A binder for this site on the polymerase nucleotidyl transferase domain-containing protein from the FCB group faces mixed chemistry. Greasy side chains lie among acids, amides and exposed backbone, and any polar group cut off from water needs a new hydrogen-bond partner.

The target sequence is: MGISDQTIEKLRKFCKSCGINTMYLFGSYARNEADSASDLDLLVVFDDNLQLSYLDVLKLKEELEKLTGTRIDLLEEKAIRNPLRRKRILEERVLLYAS

The binder is a nanobody (VHH), which starts as: EVQLVESGGGLVQPGGSLRLSCAASGFFFDLFPISWVRQAPGKGLEWVSYINRFGDTTNYADSVKGRFTISRDNSKNTLYLQMNSLRAEDTASYYCARLSKSSDRNNVWGQGTLVTVSS

Predicted complex (target, then binder):
């Protein structure tokens, strides 16, 4: 199961609205292996001028869930600490938006 | 649509006061620092003032310190510039701007509001 063009356009508009400079798809949707229970895994890079709290990020995740109708796993690129996870994500990621 | 719309410009005598407003829409205003930038006729852009997302850190160009006050109301998605003791050299188009540190392409500019200070 993949991600529709309509959902991609919604995600691109969202990036502009909240200062996300780059967004990638990763995980099962990026591998075209997603089912109805799969999270939509999104990797983001925020603009450097933003000072987001944990609560701000939770709010953005909730807005993305409303926008897409899908459970979201929202990951910041800066927050990846595990080298094996980082390698896996870099290998499979698909660019959705770049400013 | 990400937008910034300025208002409140006009003709004012030297020594007078004017309050500019900037209405934001289409983005999460309370996440962003915002600036005022002005352009005098035939001149380049001049940064005027900055306010952080919470309104608790502000900065001003030396040319306006003590005369201008930047503020914001996040509940109304609105930025303000109170301009007191206006001078002829303050004549300019005033823009509010959401400026990006990482990319000029992420900059959001208003259309500007003209302030004319003339006796």
């Amino acid at each position: 199961m993949g991600i529709s063009d309509q959902t991609i356009e919604k995600l691109r508009k969202f990036c502009k609205s909240c200062g996300i400079n780059t967004m990638y798809l990763f995980g099962s949707y990026a591998r075209n292996e997603a089912d109805s229970a799969s999270d939509l895994d999104l990797l983001v890079v925020f603009d450097d001028n933003l000072q987001l709290s944990y609560l701000d990020v939770l709010k953005l995740k909730e807005e993305l869930e409303k926008l897409t109708g899908t459970r979201i796993d929202l990951l910041e690129e800066k927050a990846i600490r595990n080298p094996l996870r980082r390698k896996r994500i870099l290998e499979e990621r698909v660019l959705l938006y770049a400013s | 649509e990400v937008q910034l719309v300025e208002s409140g410009g006009g003709l004012v005598q030297p020594g007078g006061s004017l309050r500019l407003s900037c209405a934001a829409s289409g983005f999460f205003f309370d996440l962003f620092p915002i600036s005022w930038v002005r352009q005098a006729p035939g001149k380049g852009l001049e940064w005027v003032s900055y306010i952080n997302r919470f309104g608790d850190t502000t900065n001003y160009a030396d040319s306006v310190k003590g005369r201008f006050t930047i503020s914001r109301d996040n509940s109304k998605n609105t930025l303000y510039l109170q301009m007191n003791s206006l001078r002829a050299e303050d004549t300019a188009s005033y823009y509010c701007a959401r400026l990006s540190k990482s990319s000029d392409r992420n900059n959001v500019w208003g259309q500007g509001t003209l302030v004319t200070v003339s006796s």

All structures here are computed, and calculation rather than experiment decides whether an edit strengthens binding, weakens it or leaves it alone. Numbering runs sequentially along each chain, without an antibody scheme. Edited residues belong to the binder, and the partners they touch belong to the target.

What does Ile34Met do in the binder's CDR1 loop, when the starting design cannot be placed reliably enough to assign Ile34 any contacts? Predicted binding is greatly improved, and the edit is kept. Met34 makes no lasting contact with the target, so its effect may be indirect, perhaps through support for the loop.

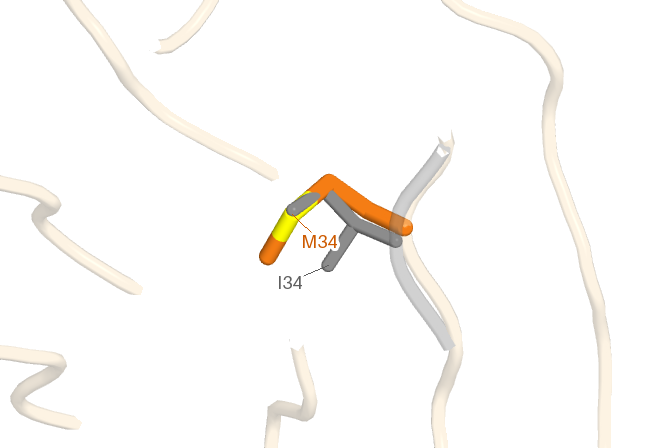
Ile34Met is shown with the old side chain gray and the new one orange; target residues, blue in other close-ups, are too distant to appear. The close-ups each come from a single predicted structure, whose polar contacts are dashed; the discussion ignores those that don't recur across predictions.

Gly26 grazes target Ser17, and Leu99 in CDR3 makes a backbone hydrogen bond to target Asn49. What follows from Gly26Ser with Leu99Gln? Predicted binding is essentially unchanged, and neither edit is carried forward. Both contacts persist, as is reasonable for a glancing touch and a bond that uses the backbone.

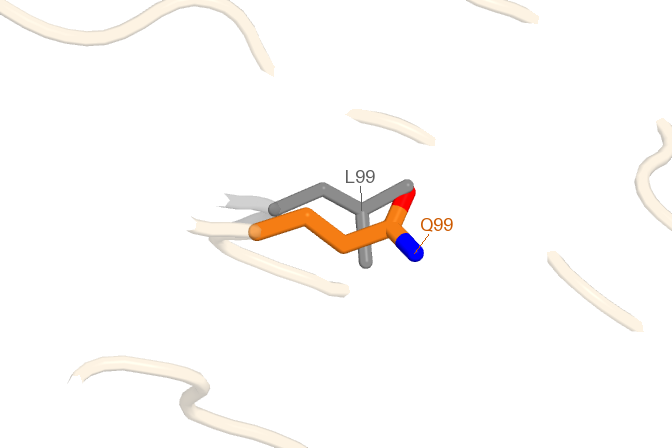
Leu99Gln is shown, with no target residue near enough to draw.

How does CDR3 respond to Ser102Asn with Asp104Pro, where Ser102 hydrogen-bonds to target Asn21 and Asp47 and Asp104 has no steady partner? The pair improves predicted binding and joins Met34 in the best design so far. Asn102 bonds to Asn21 and to both the side chain and backbone of Asp48, while resting against Asp47 and Asp48. The amide's longer reach may help, as may stiffening of the loop by Pro104, which has no steady partner either.

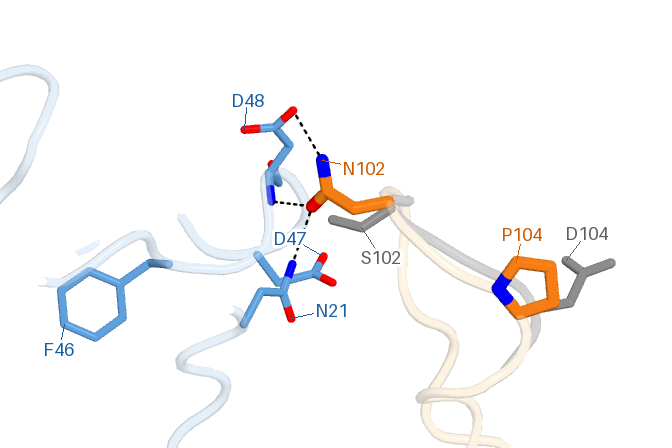
Ser102Asn and Asp104Pro appear with target Asn21, Phe46, Asp47 and Asp48.

Leu31 lies against target Leu52 and Leu60, while Phe32 covers target Ser17, Cys18, Gly19 and Leu50. What happens with Leu31Glu and Phe32Pro? Predicted binding is sharply reduced, and no reliable complex emerges. A charge among leucines, the missing ring or proline's constraint on the backbone could each be responsible.

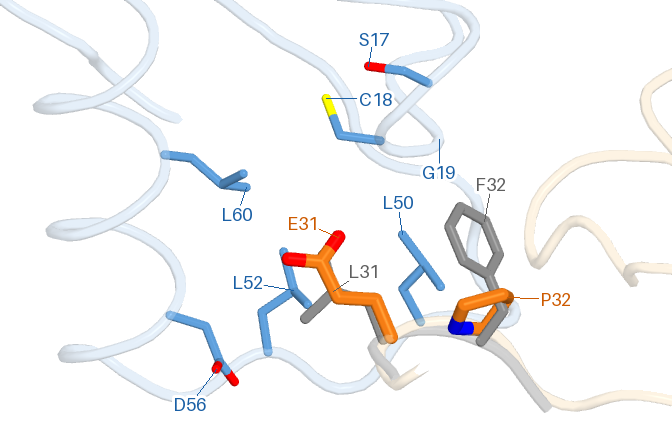
Leu31Glu and Phe32Pro are laid onto the earlier pose, near target Cys18, Leu50, Leu52 and Leu60.

What about Phe32Ile with Asn102Gly, replacing that same ring and the amide bonded to target Asn21 and Asp48? This design has greatly reduced predicted binding. Ile32 only brushes Cys18 and Leu50, and Gly102 holds no steady contact. Binder Lys101 and Asn106 also lose contacts, and gains at binder Arg53 and Ser103 apparently cannot compensate.

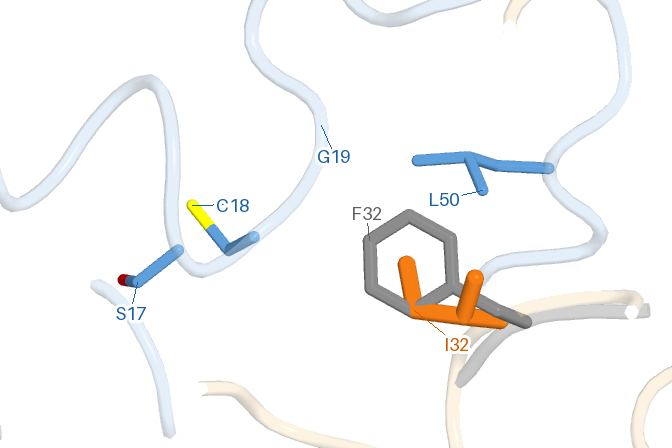
Phe32Ile is drawn with target Ser17, Cys18, Gly19 and Leu50.

Asn106 in CDR3 hydrogen-bonds to target Asn21 and Ser99. How does Asn106Gln fare alongside Phe32Val, at the ring over target Cys18? Predicted binding is much reduced, leaving the binder without a dependable placement. Valine may be too small for the ring's space, or glutamine too long for the existing bonds.

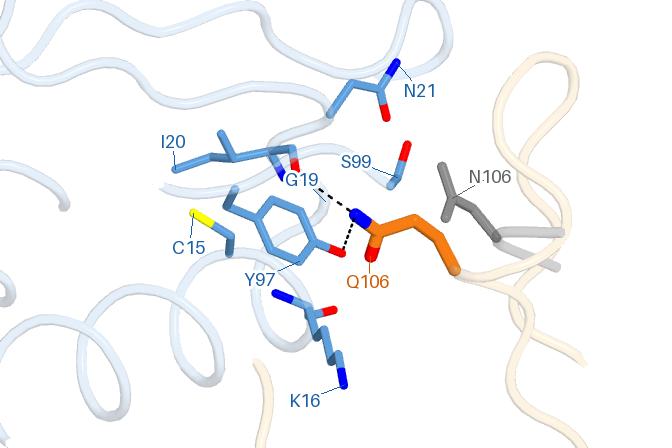
Asn106Gln appears among target residues including Asn21, Tyr97 and Ser99.

What if Ser100Asn accompanies Asn106His, changing the serine bonded to target Asp47 and the amide bonded to target Asn21 and Ser99? The result is a large reduction in predicted binding. Asn100 bonds to Asn21 and merely leans on Asp47, His106 touches Ser99 without either former bond, and binder Lys101 leaves target Asn49. This polar network seems sensitive to side-chain geometry.

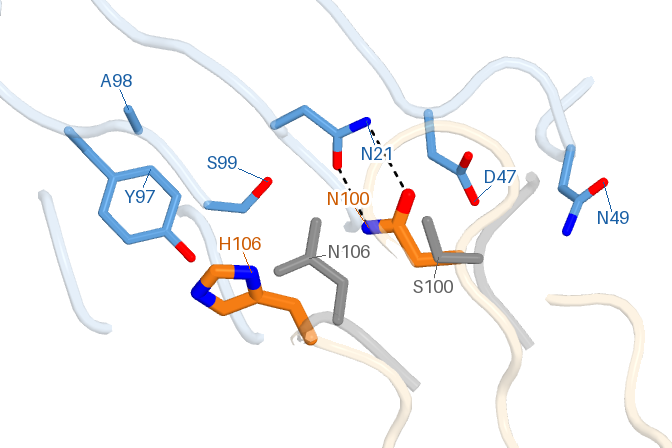
Ser100Asn and Asn106His are shown near target Asn21, Asp47, Asn49 and Ser99.

Phe27 in CDR1 rests on target Ser17. What comes of Phe27Trp with Asn106Tyr, again at the partner of target Asn21 and Ser99? Predicted binding is strongly reduced, and the complex cannot be modelled with confidence. Both edits add bulk, so crowding is plausible at either position.

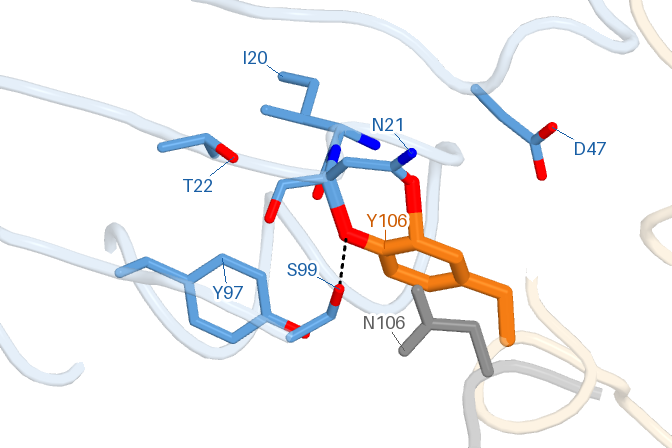
Asn106Tyr is drawn near target Asn21, Asp47, Tyr97 and Ser99.

How do the acids of Gly26Glu and Asn106Asp behave, one where glycine skims target Ser17 and the other where asparagine bonds to target Asn21 and Ser99? Predicted binding is improved, and both edits enter the best design so far. Glu26 still only skims Ser17. Asp106, similar in shape to asparagine, keeps both bonds despite the nearby negative charge of target Asp47, while binder Asn102 now touches Asn21 without bonding to it. These contacts do not explain the gain.

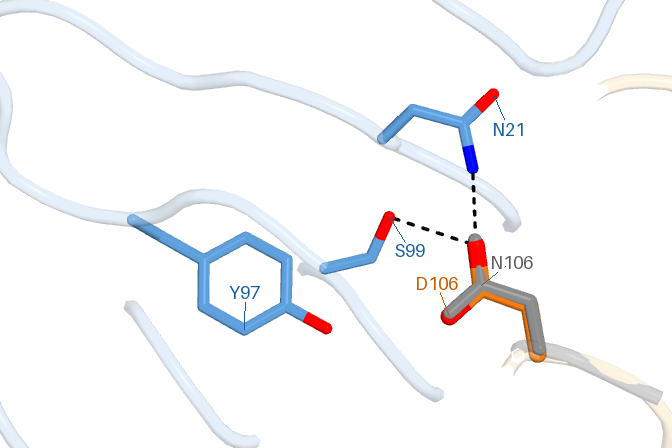
Asn106Asp appears with target Asn21, Tyr97 and Ser99.

Leu31 now contacts target Leu52, Asp56 and Leu60, and Phe32 still spans target Ser17 to Gly19 and Leu50. What do Leu31Arg and Phe32Tyr bring? They reduce predicted binding severely, with no trustworthy pose. Although arginine could in principle pair with Asp56, its charge may suit the leucines poorly, and tyrosine's hydroxyl may lack room.

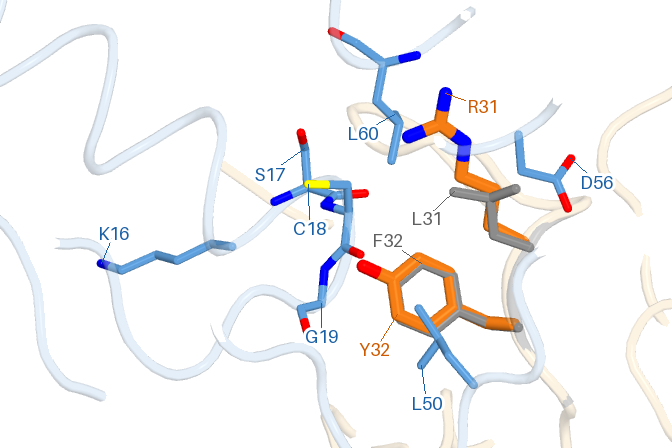
Leu31Arg and Phe32Tyr are overlaid on the earlier pose, near target Cys18, Leu50, Asp56 and Leu60.

What does Pro33Arg do alone, at the CDR1 proline that sits against target Asn49? Predicted binding is greatly reduced, and the binder's position becomes uncertain. Proline may hold the neighbouring Leu31 and Phe32 in place in a way that a long, flexible residue cannot.

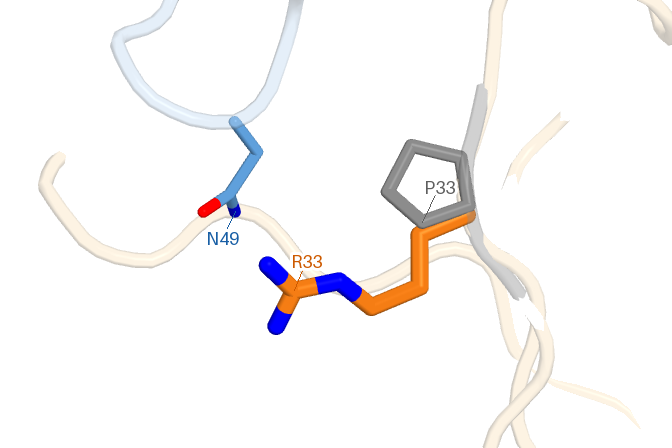
Pro33Arg is shown beside target Asn49.

Phe28 nestles against target Phe14, Ser17, Cys18, Leu60 and Glu63, with a backbone-to-backbone bond to Ser17. What follows when Phe28Tyr is combined with Phe32Asn, at the ring bridging target Cys18 and Leu50? Predicted binding is steeply reduced. Tyr28 retains the backbone bond but loses Leu60 and Glu63, and Asn32 touches only Leu50. The thinner packing probably outweighs new contacts from binder Val2, Arg53 and Asp106.

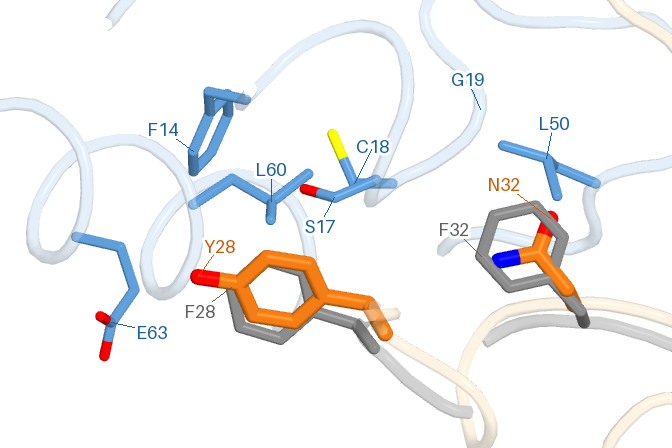
Phe28Tyr and Phe32Asn appear near target Phe14, Cys18, Leu50, Leu60 and Glu63.

How do those same rings, which both touch target Ser17 and Cys18, respond to Phe28Leu and Phe32Tyr? A large reduction in predicted binding follows, without a credible pose. Leucine offers less surface and tyrosine adds a polar tip, but their effects cannot be separated here.

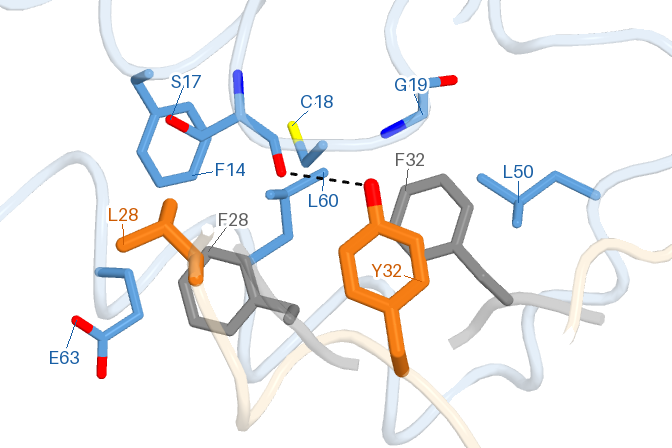
Phe28Leu and Phe32Tyr are drawn near target Phe14, Ser17, Cys18, Leu50 and Leu60.

What if Pro33Leu puts an uncharged side chain at the contact with target Asn49? Predicted binding is again heavily reduced, and no placement is convincing. Since leucine and arginine fare alike, proline's compact shape or backbone restraint is a likelier explanation than charge.

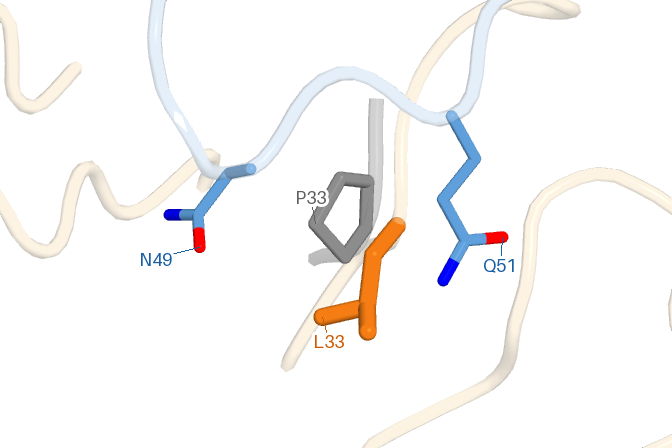
Pro33Leu is shown with target Asn49 and Gln51.

How does Leu31Ile, which moves the branch in the side chain touching target Leu52, Asp56 and Leu60, affect the design? It leaves predicted binding about the same, and Leu31 stays. Ile31 keeps Leu52 and touches Cys18 in place of Asp56 and Leu60, suggesting some freedom in how a greasy residue of this size fits.

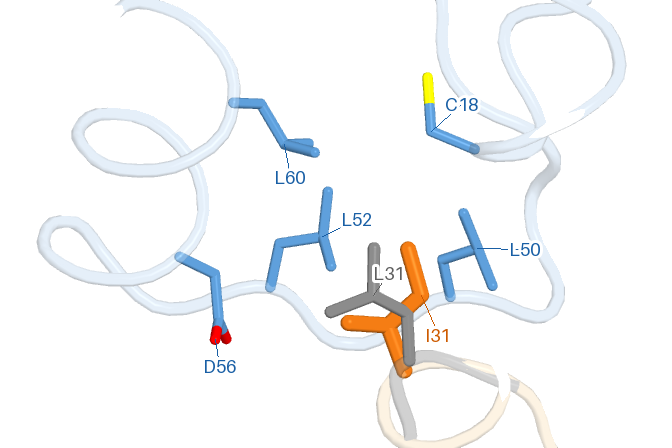
Leu31Ile appears with target Cys18, Leu50, Leu52, Asp56 and Leu60.

And what of Leu31Tyr, at the same contact with target Leu52, Asp56 and Leu60? Here predicted binding is greatly reduced. Tyr31 keeps those partners and even bonds to the backbone of Asp56. Elsewhere, however, binder Val2 loses target Lys16, binder Phe32 loses target Ser17, and binder Asp106 loses its bond to target Asn21. The larger ring may shift the whole binder.

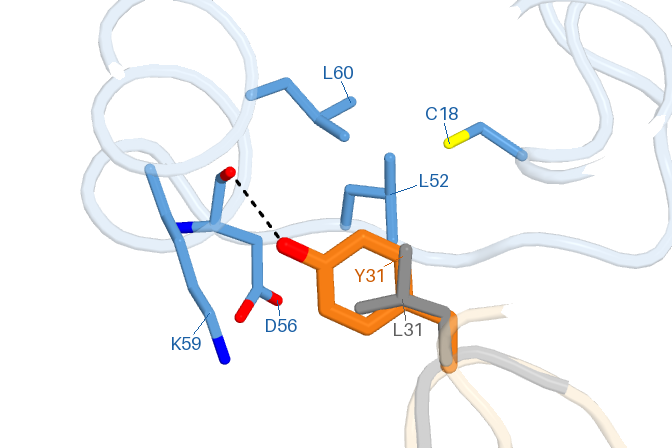
Leu31Tyr is drawn with target Cys18, Leu52, Asp56, Lys59 and Leu60.

What results from Phe32Ile with Leu99Ser, changing the ring over target Ser17 to Gly19 and Leu50, and the residue whose backbone bonds to target Asn49? Predicted binding is sharply reduced, and the model settles on no reliable arrangement. Loss of the ring would fit the earlier designs, though Ser99 may contribute.

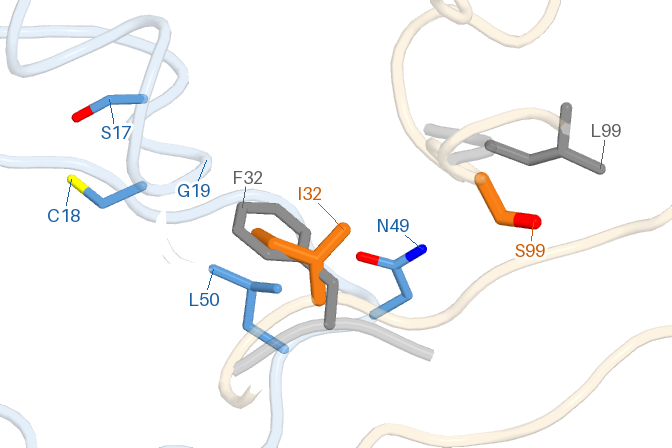
Phe32Ile and Leu99Ser appear with target Ser17, Cys18, Gly19, Asn49 and Leu50.

Asn102 lies against target Asn21, Asp47 and Asp48, bonding to the side chain and backbone of Asp48. What does Asn102Thr do? This single edit greatly reduces predicted binding. Thr102 touches Asp48 without those bonds, binder Lys101 loses its hold on Asp47 and Asp48, and binder Asp106 loses its bond to Asn21. The amide's reach probably steadies the surrounding loop as a short, branched side chain cannot.

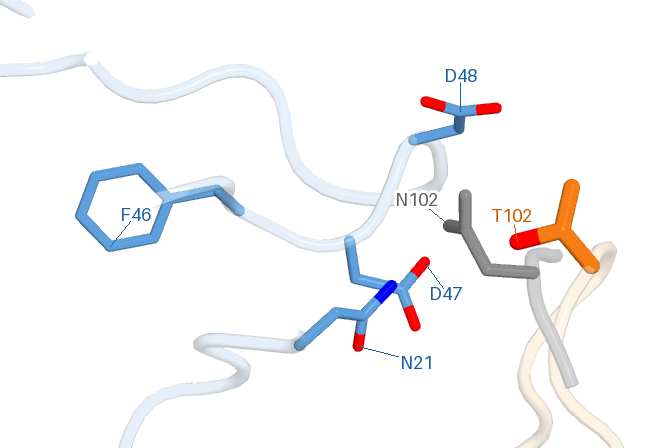
Asn102Thr is shown with target Asn21, Phe46, Asp47 and Asp48.

The best design overall carries Gly26Glu, Ile34Met, Ser102Asn, Asp104Pro and Asn106Asp. Its predicted binding is greatly improved over the start, and its interface is modelled with confidence.

Its sequence is: EVQLVESGGGLVQPGGSLRLSCAASEFFFDLFPMSWVRQAPGKGLEWVSYINRFGDTTNYADSVKGRFTISRDNSKNTLYLQMNSLRAEDTASYYCARLSKNSPRDNVWGQGTLVTVSS

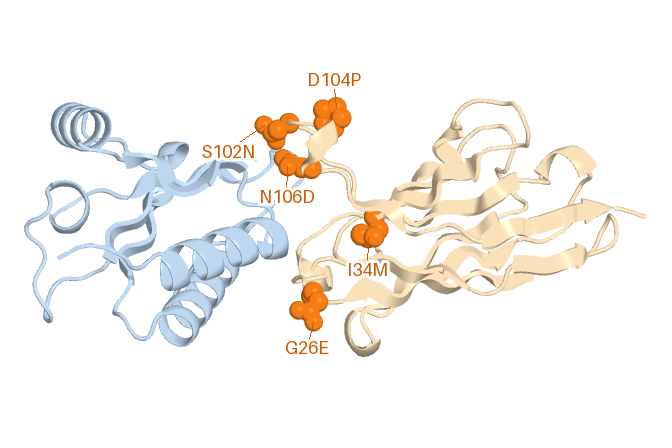
The whole final complex has the target in pale blue and the binder in pale orange, with side chains that differ from the start as orange spheres.

Against this target, the predictions favor a hydrophobic CDR1 beside a polar CDR3. In CDR1, Phe28 and Phe32 cover the patch around target Cys18, Leu50 and Leu60, with leucine or isoleucine at binder position 31, proline at 33 and methionine at 34. Every design replacing either phenylalanine fares much worse, although each also carries another edit. Nearby, binder Arg53 forms a salt bridge with target Asp56, and binder Arg98 bonds to the backbone of target Lys16.

In CDR3, the predictions favor compact hydrogen-bonding residues: Ser100 for target Asp47, Asn102 for target Asp48, and aspartate or asparagine at 106 for target Asn21 and Ser99. Binder positions 26 and 99 allow some variation. The predictions argue against replacing Pro33, shortening Asn102 or enlarging residue 106, and against bulk or charge at 31, though the evidence on size at 106 and charge at 31 comes only from paired edits.